Fitting a nanobody to the surface of SpoVG

The chemical problem at this site was one of mixed character. On the target, the putative septation protein SpoVG from Acholeplasmataceae, a helix displayed glutamates and glutamines among greasy side chains, beside a strand and a loop with exposed backbone. A binder had to cover the nonpolar parts without stranding the polar ones. All the structures and changes in binding that follow were predicted, and none was measured.

The target sequence was: MKVTDVKIRKINGESRLRGVASIAFDDCFVVNDIRIIEGEKGIFIAMPSRKTTKGTFRDIAHPVNTETRQVIEESILTKYQDVLNNPVEDKPEQEN

The starting nanobody, 112 residues long, was: EVQLVESGGGLVQAGGSLRLSCVASGITVSKNKLAWYRQPPGNERDWVATILRTVILYADSVKGRFTVSRDNAKNTLYLQMNSLEPEDTATYYCWDGYNEIWGQGTLVTVSS

Backbone model:
Amino acid sequence: MKVTDVKIRKINGESRLRGVASIAFDDCFVVNDIRIIEGEKGIFIAMPSRKTTKGTFRDIAHPVNTETRQVIEESILTKYQDVLNNPVEDKPEQEN
Amino acid sequence: EVQLVESGGGLVQAGGSLRLSCVASGITVSKNKLAWYRQPPGNERDWVATILRTVILYADSVKGRFTVSRDNAKNTLYLQMNSLEPEDTATYYCWDGYNEIWGQGTLVTVSS
Repeated sequence: MKVTDVKIRKINGESRLRGVASIAFDDCFVVNDIRIIEGEKGIFIAMPSRKTTKGTFRDIAHPVNTETRQVIEESILTKYQDVLNNPVEDKPEQEN
Repeated sequence: EVQLVESGGGLVQAGGSLRLSCVASGITVSKNKLAWYRQPPGNERDWVATILRTVILYADSVKGRFTVSRDNAKNTLYLQMNSLEPEDTATYYCWDGYNEIWGQGTLVTVSS
């Protein structure tokens, strides 16, 4: 399973949210709504999640091993660095 | 055991430059997610920069003035700080994001 595309929407504001990412695998599967967050542990990514009936959050999609987590994070942060360096060229696609 | 040791802090005049070092053991700096943080006196610890393989990201307050680099042969992370301002006065920490280990910190004081 290989990362074949990353799209970033940069977010400017007062919150710790710095951007929203979509990642494509093998040109055939996409995970949307991955958040890029600046927090106590620096800048990192968070997988999309939903609130459970008990008030906790559960990831809708997530890697199941450490190697895959690191590949996903590196891929997204690499594209995020590119967006910061070229702010008008790589806008996320907007699909509704 | 993972250990991070910062050095290179000191007193510098505004507009000056300083290079901090973070010597790592128990990890390989080229393969880990590493970061610099700073804690101004009496304030919370603030993110400065992150390095992860080829990715280097900076906080807006230091972009263009600070540069992160590493020397893989010495297993050392560097922070080159240029155009220092009194607001840069802080204890600077190296952090390993995968093991969640902090160094002891090195104090930088920038005088006007």

Numbering ran sequentially along each chain, with no antibody scheme. At the outset, the binder's CDR2 lay along the target helix from Glu74 to Gln81, and its Lys33, in CDR1, formed a salt bridge with target Glu73. Framework residues Tyr37 and Trp47 met the target's loop and strands, while CDR3 reached target Lys41 and Gln70. Every mutation was made in the binder, and each variant was compared with the best design so far, the incumbent.

1. T50S and V55Y, placed together in the starting design, shifted predicted binding sharply for the worse. In CDR2, Thr50 had rested against target Ile43, and Val55 against Leu77, Thr78 and Gln81. The variant could not be positioned reliably, so its contacts were unknown. Serine may have removed a useful methyl group, or tyrosine may have crowded the helix, but the two effects could not be separated.

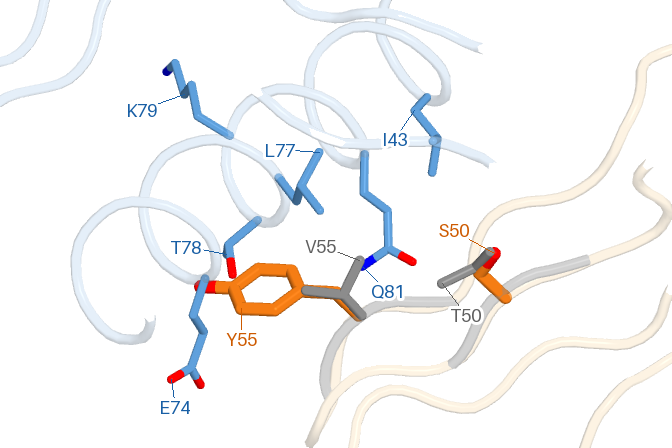
T50S and V55Y laid onto the earlier design's pose near target Ile43, Leu77, Thr78 and Gln81, with old side chains gray, new ones orange and target residues blue. Here and below, any dashes link polar atoms that lie close in one sampled model; the discussion ignores those that don't recur across predictions.

2. Owing to V55I, the modelled complex weakened. Isoleucine kept valine's branched, nonpolar character and added only one carbon, yet the fit against target Leu77, Thr78 and Gln81 gave way to an uncertain placement. The likely reading was that position 55 had little room to spare.

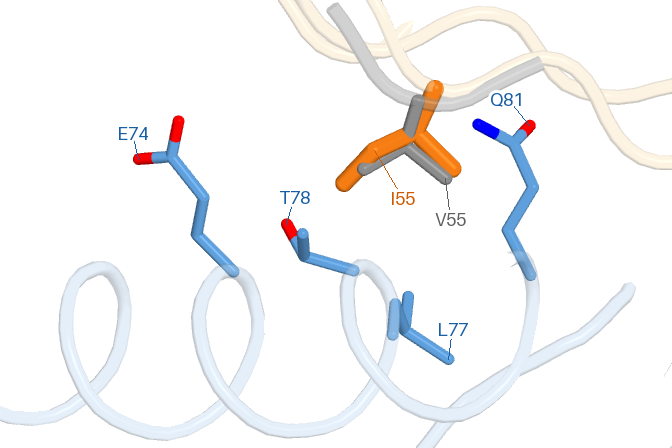
V55I beside target Glu74, Leu77, Thr78 and Gln81.

3. W95F was predicted to be an affinity-neutral change. Trp95, in CDR3, had leaned on target Lys41, whereas the smaller phenylalanine found no lasting partner. Binder Glu44 also came near the like charge of target Glu40. The tryptophan contact apparently contributed little, but with nothing gained the incumbent stayed.

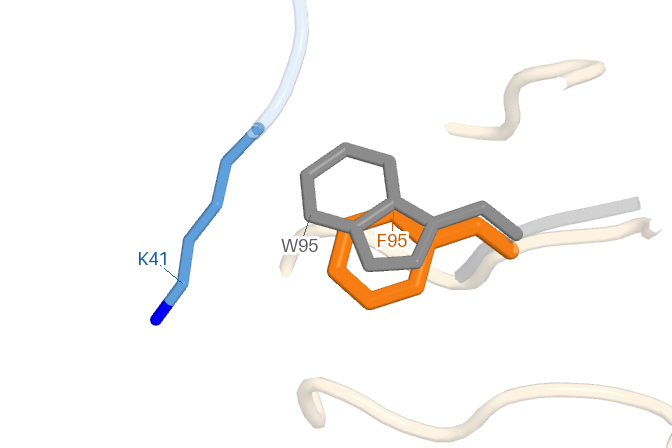
W95F beside target Lys41.

4. Carrying Y98V, the binder formed a predicted interaction stronger than the incumbent's. This CDR3 position traded the tyrosine's contact with target Gln70 for a valine contact with Thr66. The backbones of binder Lys31 and Lys33 gained hydrogen bonds to Gln70, and Trp47 moved from target Glu38 to Lys41, while Lys33 and Tyr37 lost bonds to the backbone of target Ile43 and Gly42, respectively. The benefit may have come from this wider resettling more than from valine itself. The variant became the incumbent.

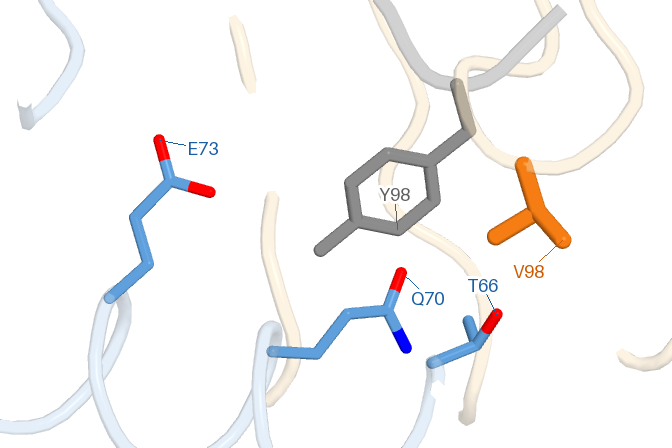
Y98V among target Thr66, Gln70 and Glu73.

5. R53Y fell far short of the incumbent in predicted binding. Arg53, in CDR2, had lain against target Gln70 and Glu74 and formed a salt bridge with the latter. With tyrosine, no dependable arrangement of the complex emerged. The mutation both removed a charge and introduced a broad, rigid ring, and this variant alone could not say which mattered.

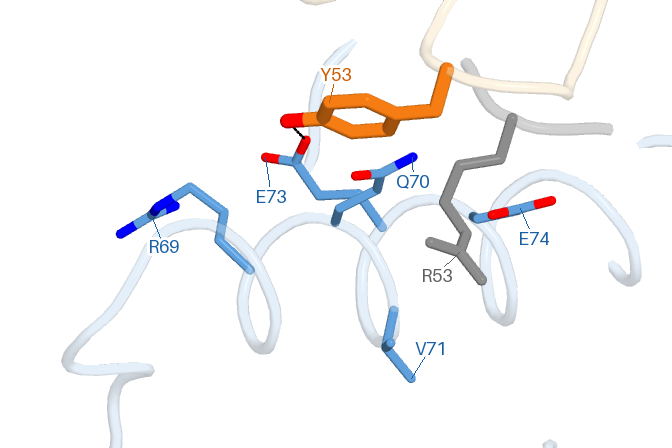
R53Y near target Gln70, Glu73 and Glu74.

6. R53I with L57F placed the binder above the incumbent in predicted binding. Ile53 gave up the salt bridge but still lay against target Glu74 and hydrogen-bonded to it through its backbone. Further along CDR2, Leu57 had by now been touching only target Ile43 and Leu77, and phenylalanine extended that reach to Tyr80 and Gln81. Binder Thr50 regained Ile43, and Leu52 took over from Val55 at Leu77. Fuller nonpolar coverage was a plausible explanation, though neither mutation could be credited alone. The salt bridge was evidently dispensable here, which pointed to shape as tyrosine's problem at 53. Both mutations were carried forward.

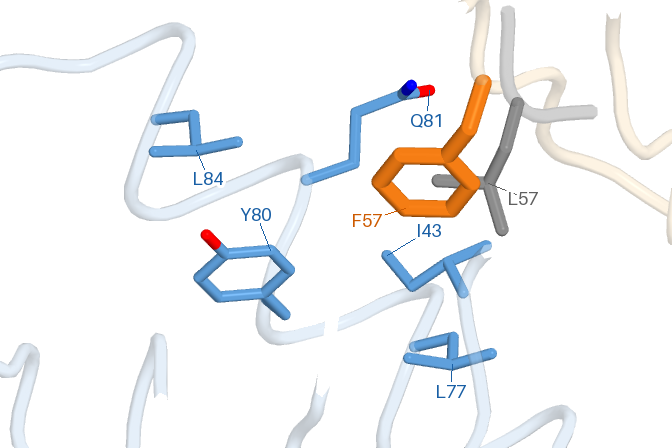
L57F among target Ile43, Leu77, Tyr80 and Gln81.

7. L52I and I56T, introduced into this new incumbent, moved predicted binding in a strongly unfavorable direction. Leu52 had fitted against target Glu73, Glu74 and Leu77, and the backbone of Ile56 had bonded to Gln81. The variant's position on the target was left unresolved. Branching nearer the backbone at 52 might have spoiled the fit, or a more polar residue at 56 might have unsettled CDR2; either could have been responsible.

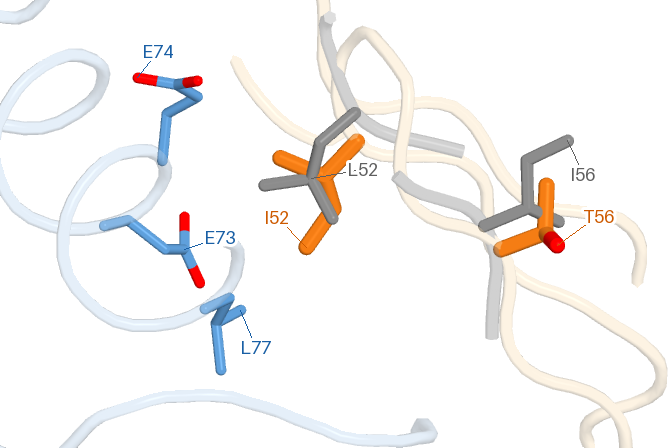
L52I and I56T, with target Glu73, Glu74 and Leu77.

8. With F57Y, the modelled complex weakened greatly. Tyrosine retained the ring's contacts with target Ile43, Leu77, Tyr80 and Gln81, and even added hydrogen bonds to the backbone of Leu77 and Gln81. The contacts therefore did not explain the loss. Perhaps the hydroxyl paid more to shed its water than it recovered from a helix backbone already bonded to itself.

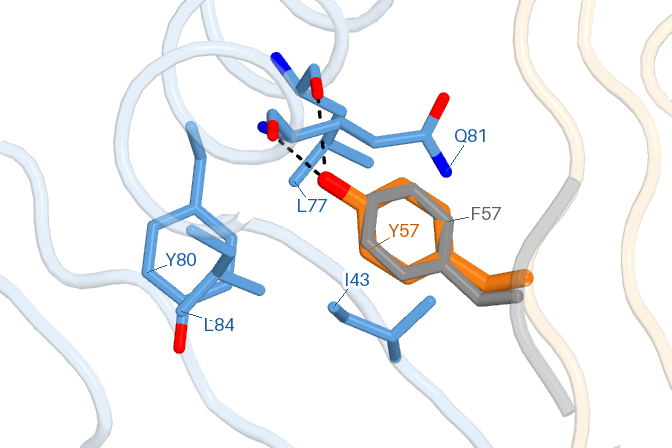
F57Y among target Ile43, Leu77, Tyr80 and Gln81.

9. L52Y was a strongly affinity-reducing change in the prediction. Tyrosine kept target Glu73 and Leu77, lost Glu74, and reached the backbone of Ile43 with a hydrogen bond. Around it, some new contacts formed, but binder Lys33 no longer nestled against Glu73, and Trp47 came away from Glu38 and Ile43. The larger ring seemed to win its bond by displacing its neighbors.

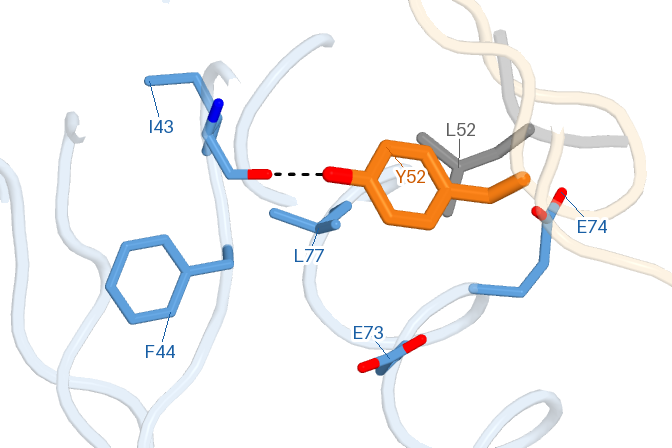
L52Y among target Ile43, Glu73, Glu74 and Leu77.

10. Bearing V98Y, the binder made a predicted interaction that roughly matched the incumbent's. Valine had by then been touching target Thr66 and Gln70, and the restored tyrosine touched only Thr66. Binder Lys33 lost its backbone bond to Gln70, and Leu52 its contact with Glu73. Since this reversal cost nothing evident, valine's earlier advantage may have depended on the CDR2 sequence of the time. Val98 was retained.

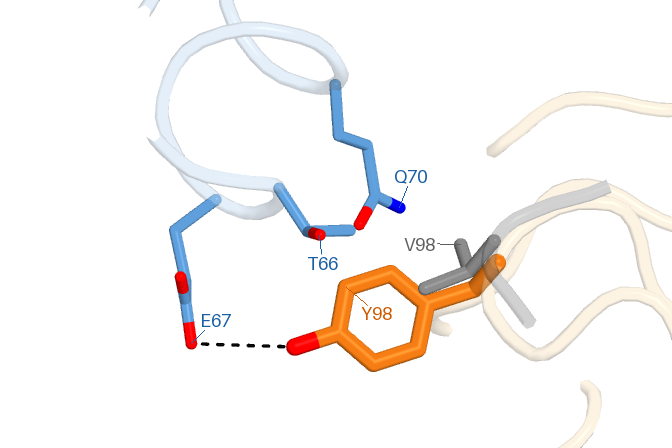
V98Y beside target Thr66, Glu67 and Gln70.

11. F57Q underperformed the incumbent in predicted binding. Glutamine turned toward target Gly42 and Ile43, hydrogen-bonding to the backbone of Ile43 and abandoning Leu77, Tyr80 and Gln81. Binder Val55 gained a hold on Glu74, but Tyr37 lost its bond to the Lys41 backbone. A flexible amide apparently could not replace a ring spanning strand and helix.

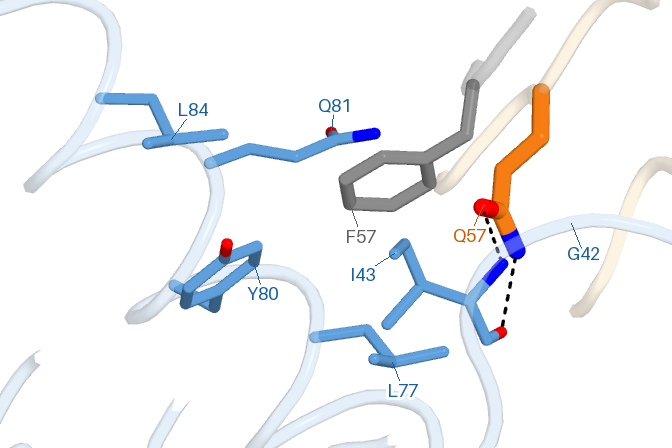
F57Q near target Gly42, Ile43, Leu77, Tyr80 and Gln81.

12. F57I put predicted binding far below the incumbent's. Isoleucine still touched target Ile43 and Gln81 but missed Leu77 and Tyr80, and binder Lys33 lost its backbone bond to Gln70. That it fared worse than glutamine suggested that being nonpolar was not enough: this position seemed also to need reach and a flat shape.

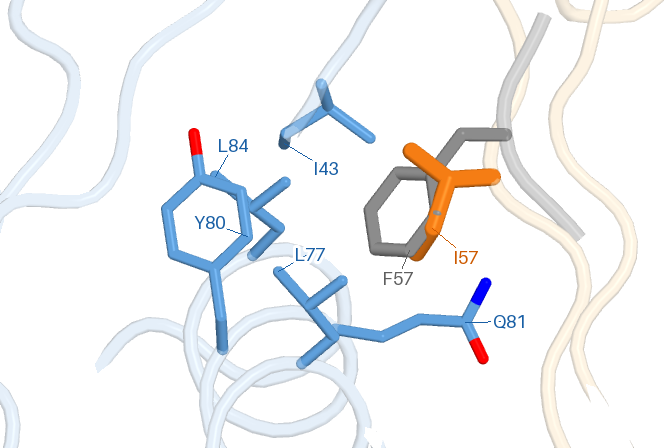
F57I among target Ile43, Leu77, Tyr80 and Gln81.

13. K33M, when placed in the incumbent, shifted predicted binding very unfavorably. Lys33 had lain along target Glu73 and formed a salt bridge with it, while its backbone bonded to Gln70. Methionine offered a similar length without the charge, and no trustworthy model of the complex resulted. The inference was that Glu73 needed a positive partner when the binder covered it.

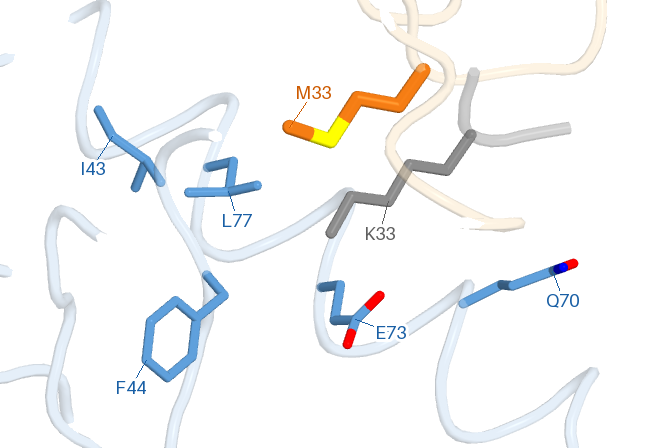
K33M near target Ile43, Gln70, Glu73 and Leu77.

14. As a result of F57R, the predicted complex weakened severely. The binder had no well-defined placement, so nothing could be seen to replace the ring's contacts with target Ile43, Leu77, Tyr80 and Gln81. Arginine had the reach, but presumably brought a strongly hydrated charge into a largely nonpolar patch.

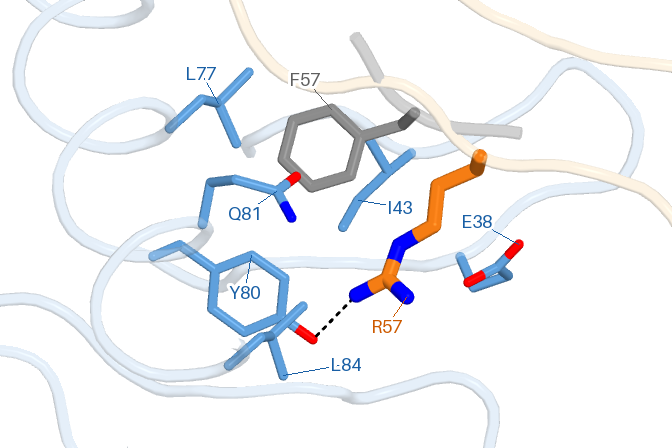
F57R near target Glu38, Ile43, Leu77, Tyr80 and Gln81.

15. V98N was computed to be about neutral for affinity. Asparagine kept the contact with target Thr66 and exchanged valine's touch on Gln70 for a hydrogen bond. Meanwhile, the backbones of binder Lys33 and Thr54 lost their bonds to Gln70 and Glu74, respectively. In this background, position 98 appeared indifferent among aliphatic, aromatic and polar side chains, and valine stayed.

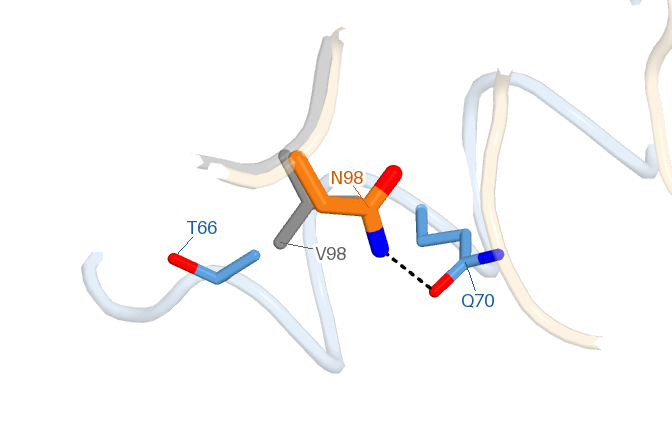
V98N beside target Thr66 and Gln70.

16. Carrying T54K, the binder was predicted to hold the target more strongly than the incumbent did. Thr54, in CDR2, had hydrogen-bonded through its side chain to target Glu74 and Thr78. Lysine surrendered those bonds, kept the backbone bond to Glu74 and lay against Thr78, while binder Lys33 recovered its bond to the Ile43 backbone. A positive charge near an acidic helix may have helped, although the new lysine showed no salt bridge. The mutation was kept.

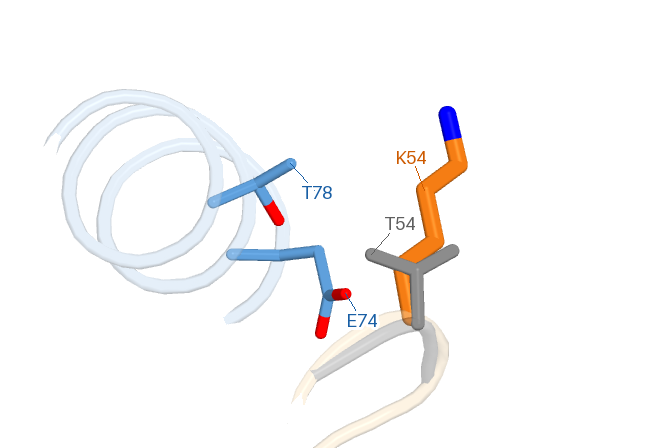
T54K beside target Glu74 and Thr78.

The best design overall thus combined R53I, T54K, L57F and Y98V. Its predicted binding was far better than that of the starting nanobody, and its interface was modelled with confidence.

Its sequence was: EVQLVESGGGLVQAGGSLRLSCVASGITVSKNKLAWYRQPPGNERDWVATILIKVIFYADSVKGRFTVSRDNAKNTLYLQMNSLEPEDTATYYCWDGVNEIWGQGTLVTVSS

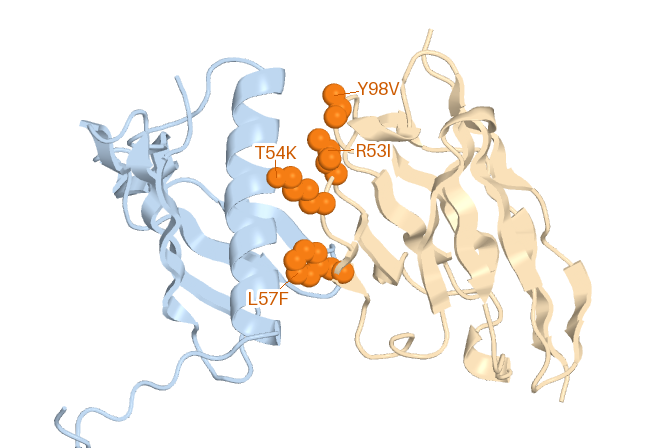
The whole final complex, with the target pale blue, the binder pale orange and the side chains that differ from the start as orange spheres.

What the predictions favored against this target was a closely fitted CDR2 beside a charged anchor. The anchor was binder Lys33, paired with target Glu73. At binder position 57 they favored phenylalanine, bridging target Ile43 to Leu77, Tyr80 and Gln81. Along the helix they favored leucine at 52, a compact valine at 55, and isoleucine at 53 as tested alongside Phe57. Lysine suited 54, and the backbone of 53, 54 and 56 supplied hydrogen bonds to target Glu74 and Gln81. Binder Tyr37, Trp47 and Thr50 covered the target's loop and strands, though none was varied alone, and CDR3 positions 95 and 98 looked more forgiving.

The changes the predictions disfavored were removing the charge at 33, putting tyrosine at 52 or 53, enlarging 55, and replacing Phe57 with something polar, charged or too short. Extra hydrogen bonds did not reliably improve predicted binding, which seemed to depend more on side chains whose shape suited the surface beneath them.